User: The target is the TetR/AcrR family transcriptional repressor of the mexJK operon, from Kribbella.

Target sequence: MAEVTPYEDPRITRSRTIIVTAAITVFADKGFAGATIDDVAVAAGVAKRTVYNIYGDKERLFREMLKEAIDTASSYAVRLETSGLTQHASGRANEPSLEDRLVDVALDLARSIHGGPVITLRRLLIGEANRVPDLAVDYYRRAPGLVLDRLAQTLRQLHDSGALLVQDPPTAAEHFAFLVIGASLDRALFDHNISLIHAEERAESGARAFYRAYSPPTGSPP

Starting minibinder: DWENLTSEERVDYYFGKGIEPDGSEGDSDDEKEFKKKAKKILLKVKDKNTFEFLLMYIYRALQ

Computed backbone of the complex, before any changes:
């Protein structure tokens, strides 16, 4: 549920956004240890005193930046569309099969991972895991957790309809997610040059492997 | 595509499409200053993943 908050002056929001935007670039480039408040102030085009007055010190700025990044990743994650998986085909020629609809969801997930906030955020969190273990856990609960919960709910519906055999929807959701993006996401943490085409090829292959594992037997029901 | 674009081309292509579809809508002085500062930061970003992240983050502040 989106919170109903008191109206905030857009000028204050924009000022904080600029400082956090600068902080993301500085910390992603230099790490926590290499970055300074001065670096952030210069990149943001604000006085150093302004950054100190709002955030106090580098660790507080770093933590507030991560909270904003996690919020961004969480809001992006809730936009994954899985509704096409549970809708019946109209019976028209060229209507996609369930297998092809799973591929479509897999491609959307791969594009979201490789085209949004996730890779940069994961690099920051992994690099400073000992400094911000609470935020690392919070990220996992709020962004990957939301995607996995939505997948599990959809897979439960597909099981109830007989379209798939899914005895443990949470586990099946993990199988789908890791088959689809696990290898490409892991590689992207080390390889800044991984292509979206590569990620999409892995996602399609993963979705088809998932379908083979979870589809009901044909022609010979138990 | 990304590798073949200069920093300015990246900002013009990706940021202009999302932030300034037309600049004639009478942005306040504050909105103009925000967009100018955001563009300046984005021009220095070399990593595609960070660039796309920042676009998403900046967009939320403009909505």
């Amino acid at each position: 549920m989106a919170e109903v908050t008191p109206y905030e002056d857009p000028r204050i929001t924009r000022s904080r956004t600029i400082i956090v935007t600068a902080a993301i670039t500085v910390f992603a480039d230099k790490g926590f240890a290499g970055a300074t408040i001065d670096d952030v102030a210069v990149a943001a085009g604000v006085a150093k005193r302004t950054v100190y007055n709002i955030y106090g010190d580098k660790e507080r700025l770093f933590r507030e930046m991560l909270k904003e990044a996690i919020d961004t990743a969480s809001s992006y994650a809730v936009r994954l569309e899985t509704s096409g998986l549970t809708q019946h085909a109209s019976g028209r020629a060229n209507e996609p099969s369930l297998e092809d609809r799973l591929v479509d969801v897999a491609l959307d997930l791969a594009r979201s991972i490789h085209g949004g906030p996730v890779i940069t955020l994961r690099r920051l969190l992994i690099g400073e895991a000992n400094r911000v273990p609470d935020l690392a856990v919070d990220y996992y609960r709020r962004a990957p957790g939301l995607v996995l919960d939505r997948l599990a709910q959809t897979l439960r519906q597909l099981h109830d309809s007989g379209a798939l055999l899914v005895q443990d929807p949470p586990t099946a959701a993990e199988h789908f997610a890791f088959l689809v993006i696990g290898a490409s996401l892991d590689r992207a943490l080390f390889d800044h040059n991984i292509s979206l085409i590569h990620a999409e090829e892995r996602a399609e292959s993963g979705a088809r492997a998932f379908y083979r594992a979870y589809s009901p037997p044909t022609g010979s029901p138990p | 595509d990304w590798e073949n674009l200069t920093s300015e081309e990246r900002v013009d292509y990706y940021f202009g499409k999302g932030i300034e579809p037309d600049g004639s809508e009478g942005d306040s002085d504050d909105e103009k200053e925000f967009k100018k500062k955001a563009k300046k930061i984005l021009l220095k970003v070399k990593d595609k993943n960070t660039f796309e992240f920042l676009l998403m983050y900046i967009y939320r502040a403009l909505q």

All structures and effects on binding here are computed predictions, not measurements. What does D30K+K37L+L54M do to the binder?

Reply: It scores far below the starting design. The swaps remove the aspartate that pairs with target R11, the lysine that hydrogen-bonds to target G45's backbone, and the leucine against target T21 and I24. K30 may repel the arginine, but the variant cannot be placed reliably, so its contacts are unknown.

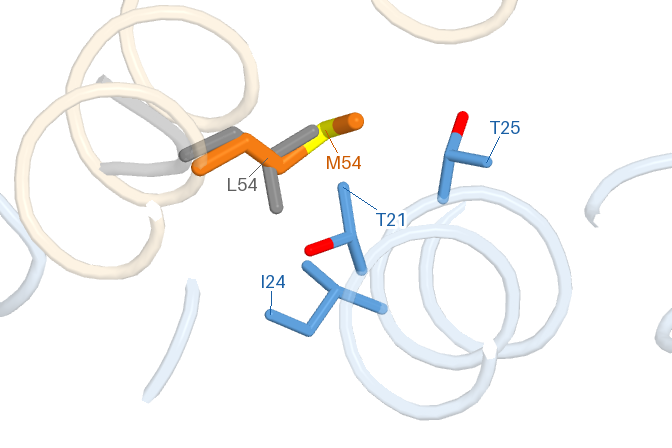
L54M near target T21, I24 and T25, with the old side chain gray, the new one orange and target residues blue. The close-ups each come from a single predicted structure, whose polar contacts are dashed; only those that persist from model to model count as bonds in the text.

User: What about D30Y+K37R+F53N+L54M?

Reply: The predicted effect is strongly negative, and no dependable binding position emerges. Binder F53 normally sits among target I24, A69, T72, P117 and T120. A small, polar asparagine probably suits that largely nonpolar pocket poorly, though the other swaps may contribute.

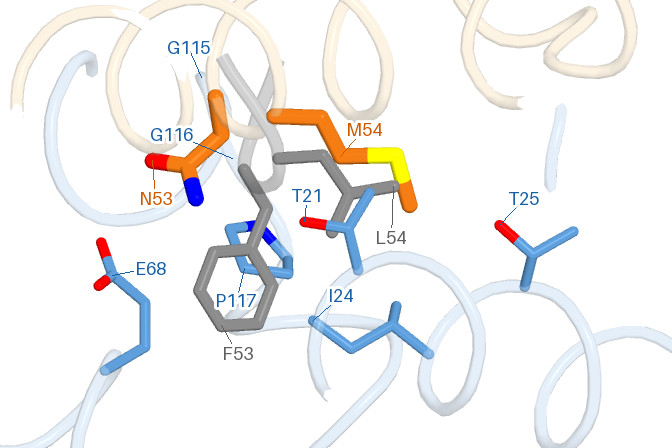
F53N and L54M near target T21, I24, E68 and P117.

User: How does D30E+T50Y+F53L+L54A fare?

Reply: It scores far below the start. Binder E30 pairs with target R14, and Y50 trades hydrogen bonds to target T120 for broader packing. However, L53 keeps only target I24, A54 just grazes target T21, and binder D47 loses its links to target R123 and H192. The smaller side chains plausibly leave the central interface underfilled.

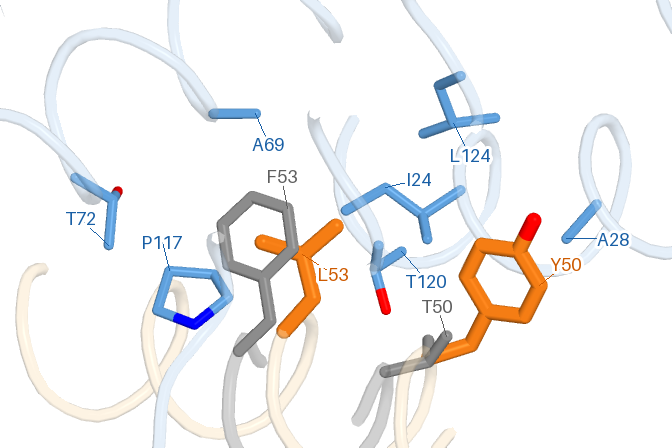
F53L and T50Y with target I24, A28, P117, T120 and L124.

User: And A38Y+L54G+I58H?

Reply: This has a large negative predicted effect. Binder Y38 reaches target T17, I18 and T21, where alanine hardly made contact, but G54 and H58 give up their predecessors' hold on T21, and G54 also leaves target I24. Glycine may additionally loosen the binder's third helix.

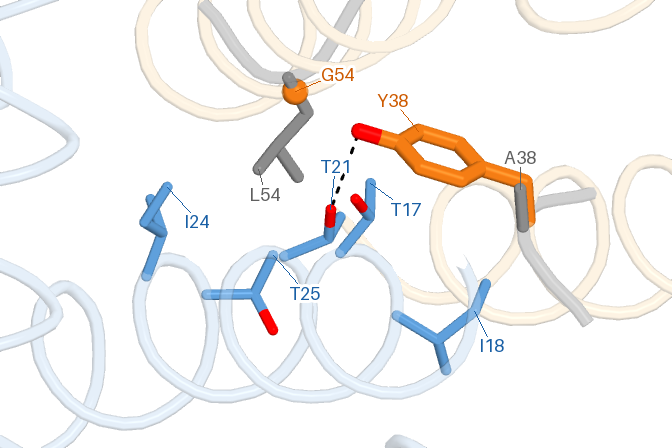
A38Y and L54G with target T17, I18, T21 and I24.

User: What happens with I41L+T50I+L54I+Y57N?

Reply: It scores about level with the start, which remains the current lead. Binder L41 adds target I18 and A43, I50 exchanges target T120 for T25 and A28, and I54 keeps target T21 and I24 while adding T25. This packing may offset the loss of binder Y57's contacts with target T17, V20 and E68, and of binder D30's salt bridge.

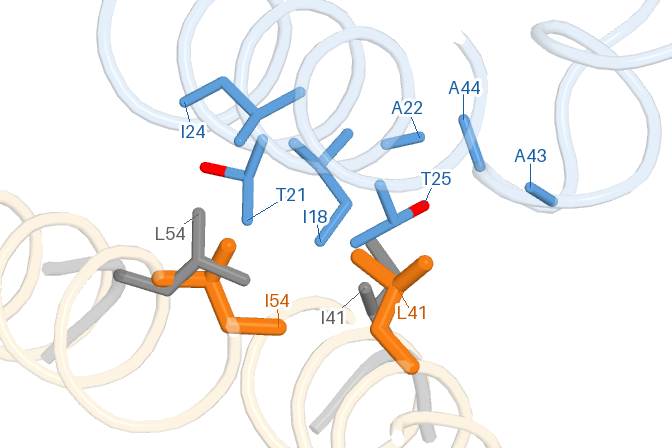
I41L and L54I with target I18, T21, I24, T25 and A43.

User: What does F34I+I41L+N49R+F53I do?

Reply: The variant scores far below the current lead and has no trustworthy placement. It removes the F34 ring from target R14, T17 and I18, and the F53 ring from its pocket. Isoleucine is hydrophobic too, but may not cover the same surface. I41L also appears in the level variant, so it is a weaker suspect.

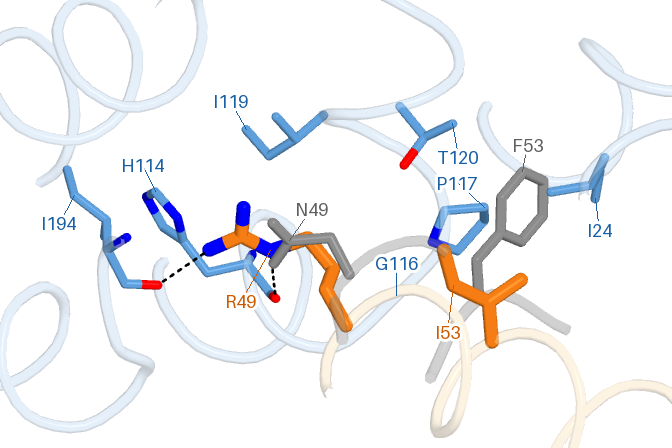
N49R and F53I near target I24, P117, I119 and T120.

User: How about D30N+F34V+A38E?

Reply: The predicted effect is strongly negative, with the bound arrangement left uncertain. Along the binder's second helix, N30 lacks the charge that pairs with target R11, V34 offers less surface than phenylalanine, and E38 puts a charge near the nonpolar target I18. Any of these could hurt.

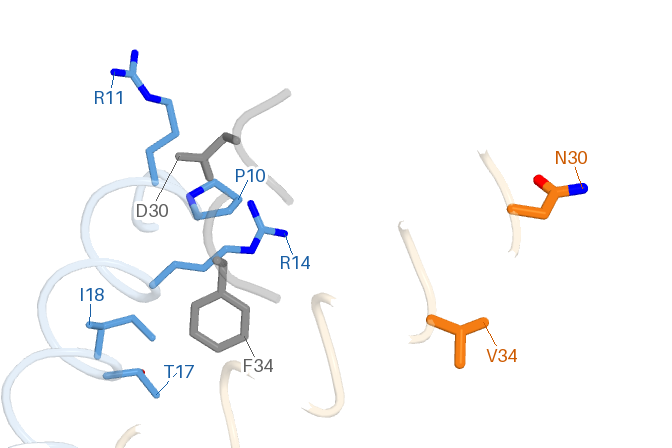
F34V and D30N laid onto the earlier design's pose, near target R11, R14, T17 and I18.

User: And N49H+M56H+L62F?

Reply: It scores below the current lead. Binder H49 keeps asparagine's contacts and adds a hydrogen bond to target R123, while H56 extends from target Y76 to G116 and P117. Position 62 makes no lasting contact either way, and binder T50 loses its packing against target T120. These contacts do not clearly explain the drop.

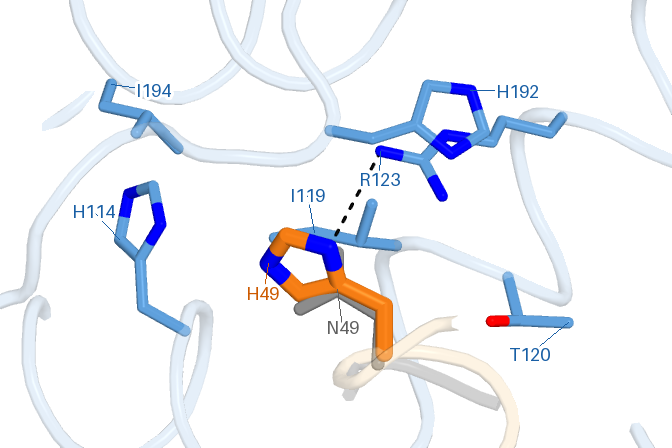
N49H with target I119, T120 and R123.

User: What comes of E31M+T50I+M56L?

Reply: The predicted effect is positive, and this variant becomes the current lead. Binder M31 rests against target R14, which glutamate only brushed. I50 gives up threonine's side-chain hydrogen bond to target T120, keeps the backbone one and reaches target A28. L56 holds target Y76 and adds P117. Extra nonpolar packing may explain the gain, though no swap is isolated. Meanwhile, binder D30's salt bridge moves from target R11 to R14, and binder R60 shifts from target T72 to D71.

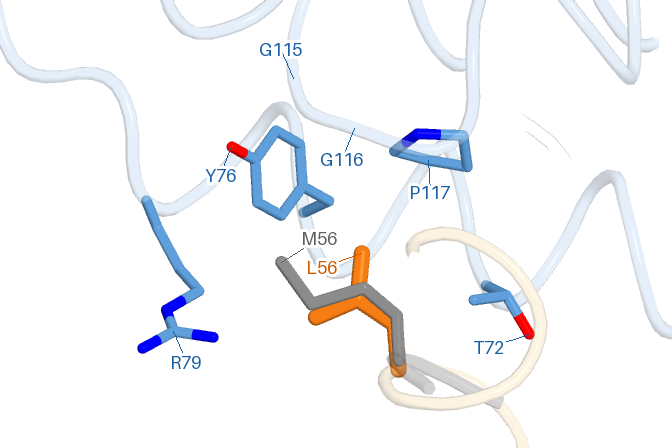
M56L with target T72, Y76 and P117.

User: Building on that, what does F53L+L54R+R60D do?

Reply: It scores far below the new lead, and its contacts cannot be assigned with confidence. L53 shrinks the pocket-filling side chain, R54 brings a long, charged group toward target T21 and I24, and D60 puts a like charge near target D71. Each is a plausible liability.

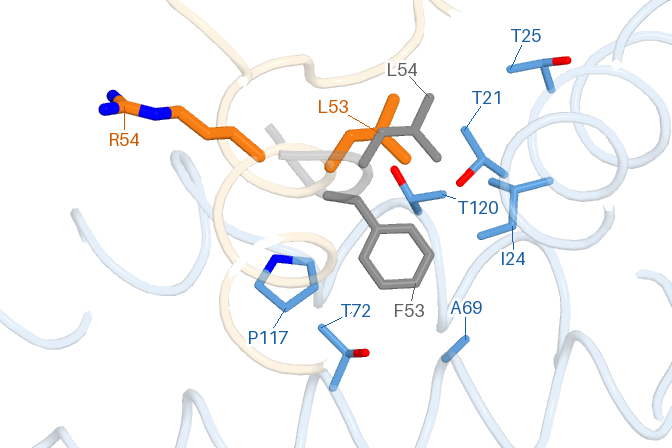
F53L and L54R laid onto the earlier design's pose, near target T21, I24, A69 and P117.

User: What about D30A+F34I+I41L+R60Q?

Reply: The predicted effect is large and negative, without a reliable binding geometry. A30 cannot form a salt bridge with target R14, and I34 lacks the ring that lies against that same arginine. Weakening this patch may be the cause, but the other swaps cannot be excluded.

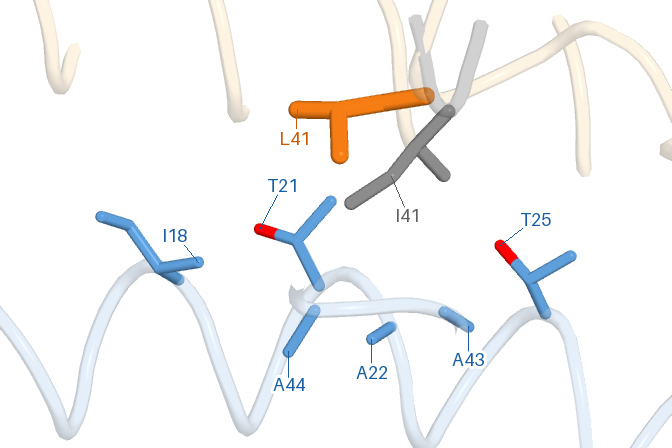
I41L near target I18, T21, A22 and A43.

User: What happens with F34L+F53M+L54M+Y57T?

Reply: This variant scores far below the current lead, and where it sits on the target is unclear. The binder loses three aromatic rings at once: F34 from target R14, T17 and I18, F53 from its pocket, and Y57 from target T17, V20 and E68. Their replacements may cover too little surface, and the more flexible M54 may also fit less snugly against target T21 and I24.

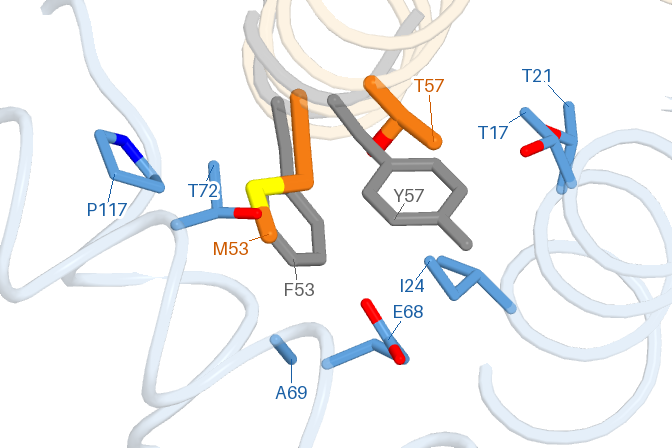
F53M and Y57T laid onto the earlier design's pose, near target T17, I24, E68 and P117.

User: How does F34Q+N49Y+I50T+Y57F compare?

Reply: It scores far below the current lead. Binder Y49 gains target H114, A188 and H192, T50 regains its side-chain hydrogen bond to target T120, and F57 trades target T17 for T21. However, Q34 retains only target R14, losing T17 and I18, while binder D30 leaves target R11. The gains apparently cannot make up for a weaker predicted grip by the second helix.

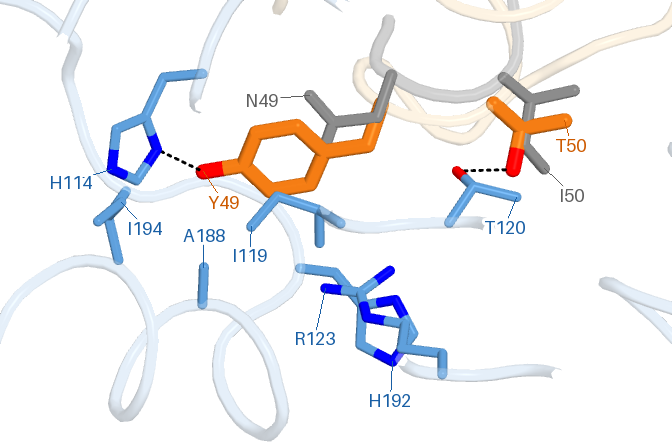
N49Y and I50T with target H114, I119, T120, A188 and H192.

User: And F34D+F53L+A61L?

Reply: Its predicted effect is strongly negative. Binder D34 forms a salt bridge with target R14 but abandons T17 and I18, and binder D30 and M31 lose their packing against target R11 and R14. L53 keeps most of its pocket contacts here, and L61 touches target T17 as alanine did. That points tentatively to position 34, where a charge pair seems a poor substitute for the ring.

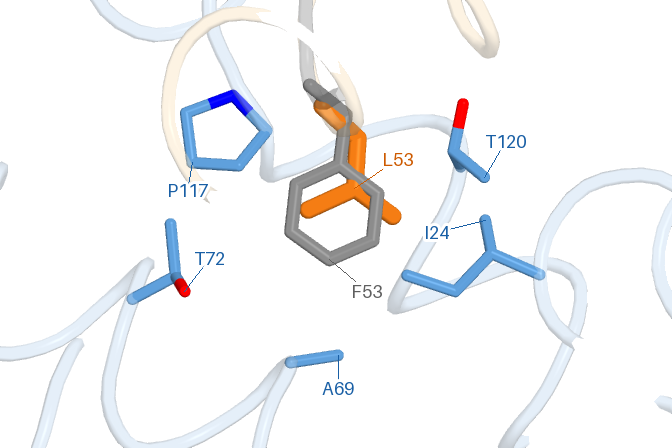
F53L with target I24, A69, T72, P117 and T120.

User: What does I50T+L54V+Y57L+Y59K do?

Reply: It scores above the current lead and replaces it. Binder T50 exchanges target A28 for the side-chain hydrogen bond to T120, and V54 still meets target T21 and I24. L57 rests on T21 instead of tyrosine's T17, V20 and E68, while position 59 stays out of steady contact. Elsewhere, binder E3, I41 and V45 gain target N193, I18 and T25, respectively, and binder L56 loses target P117. Smaller side chains may let the binder settle differently, but no single swap can take the credit.

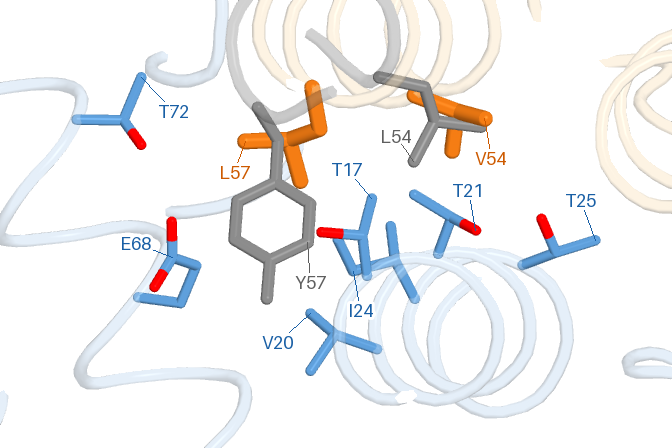
Y57L and L54V with target T17, V20, T21, I24 and E68.

User: Which design is best overall, and what does this target want from a binder?

Reply: That last variant is best and scores far above the start. It carries E31M+L54V+M56L+Y57L+Y59K, with position 50 back to threonine, and its interface is predicted with confidence.

Final sequence: DWENLTSEERVDYYFGKGIEPDGSEGDSDDMKEFKKKAKKILLKVKDKNTFEFVLLLIKRALQ

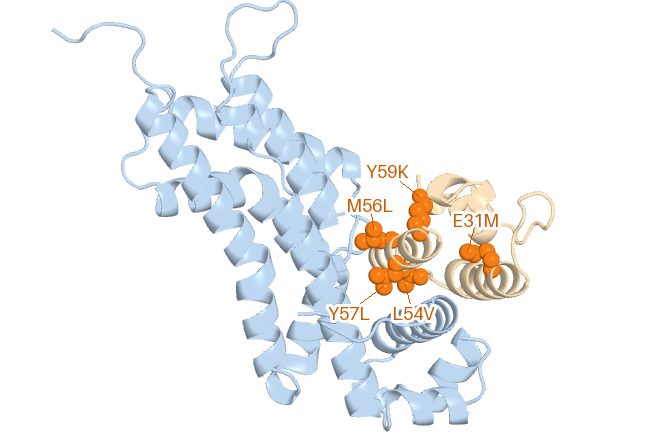
The final complex, with the target pale blue, the binder pale orange and side chains that differ from the start as orange spheres.

The predictions favor two phenylalanine anchors on the binder: F34 against target R14, T17 and I18, and F53 among target I24, A69, P117 and T120. Every variant replacing either scores far lower, although always alongside other swaps.

Around them, the predictions favor aliphatic binder side chains: methionine at 31 against target R14, isoleucine at 41, valine at 54 and leucine at 57 around target T21, and leucine at 56 against target Y76. Polar links complete the modelled interface, joining binder D30 to target R14, K37 to G45, D47 to R123 and H192, N49 and T50 to T120, and R60 to E68.

Positions 50 and 57 appear to allow some variety. The predictions argue against losing either ring or the negative charge at 30, and against glycine, alanine, methionine or arginine at 54, though these warnings also rest on combined swaps.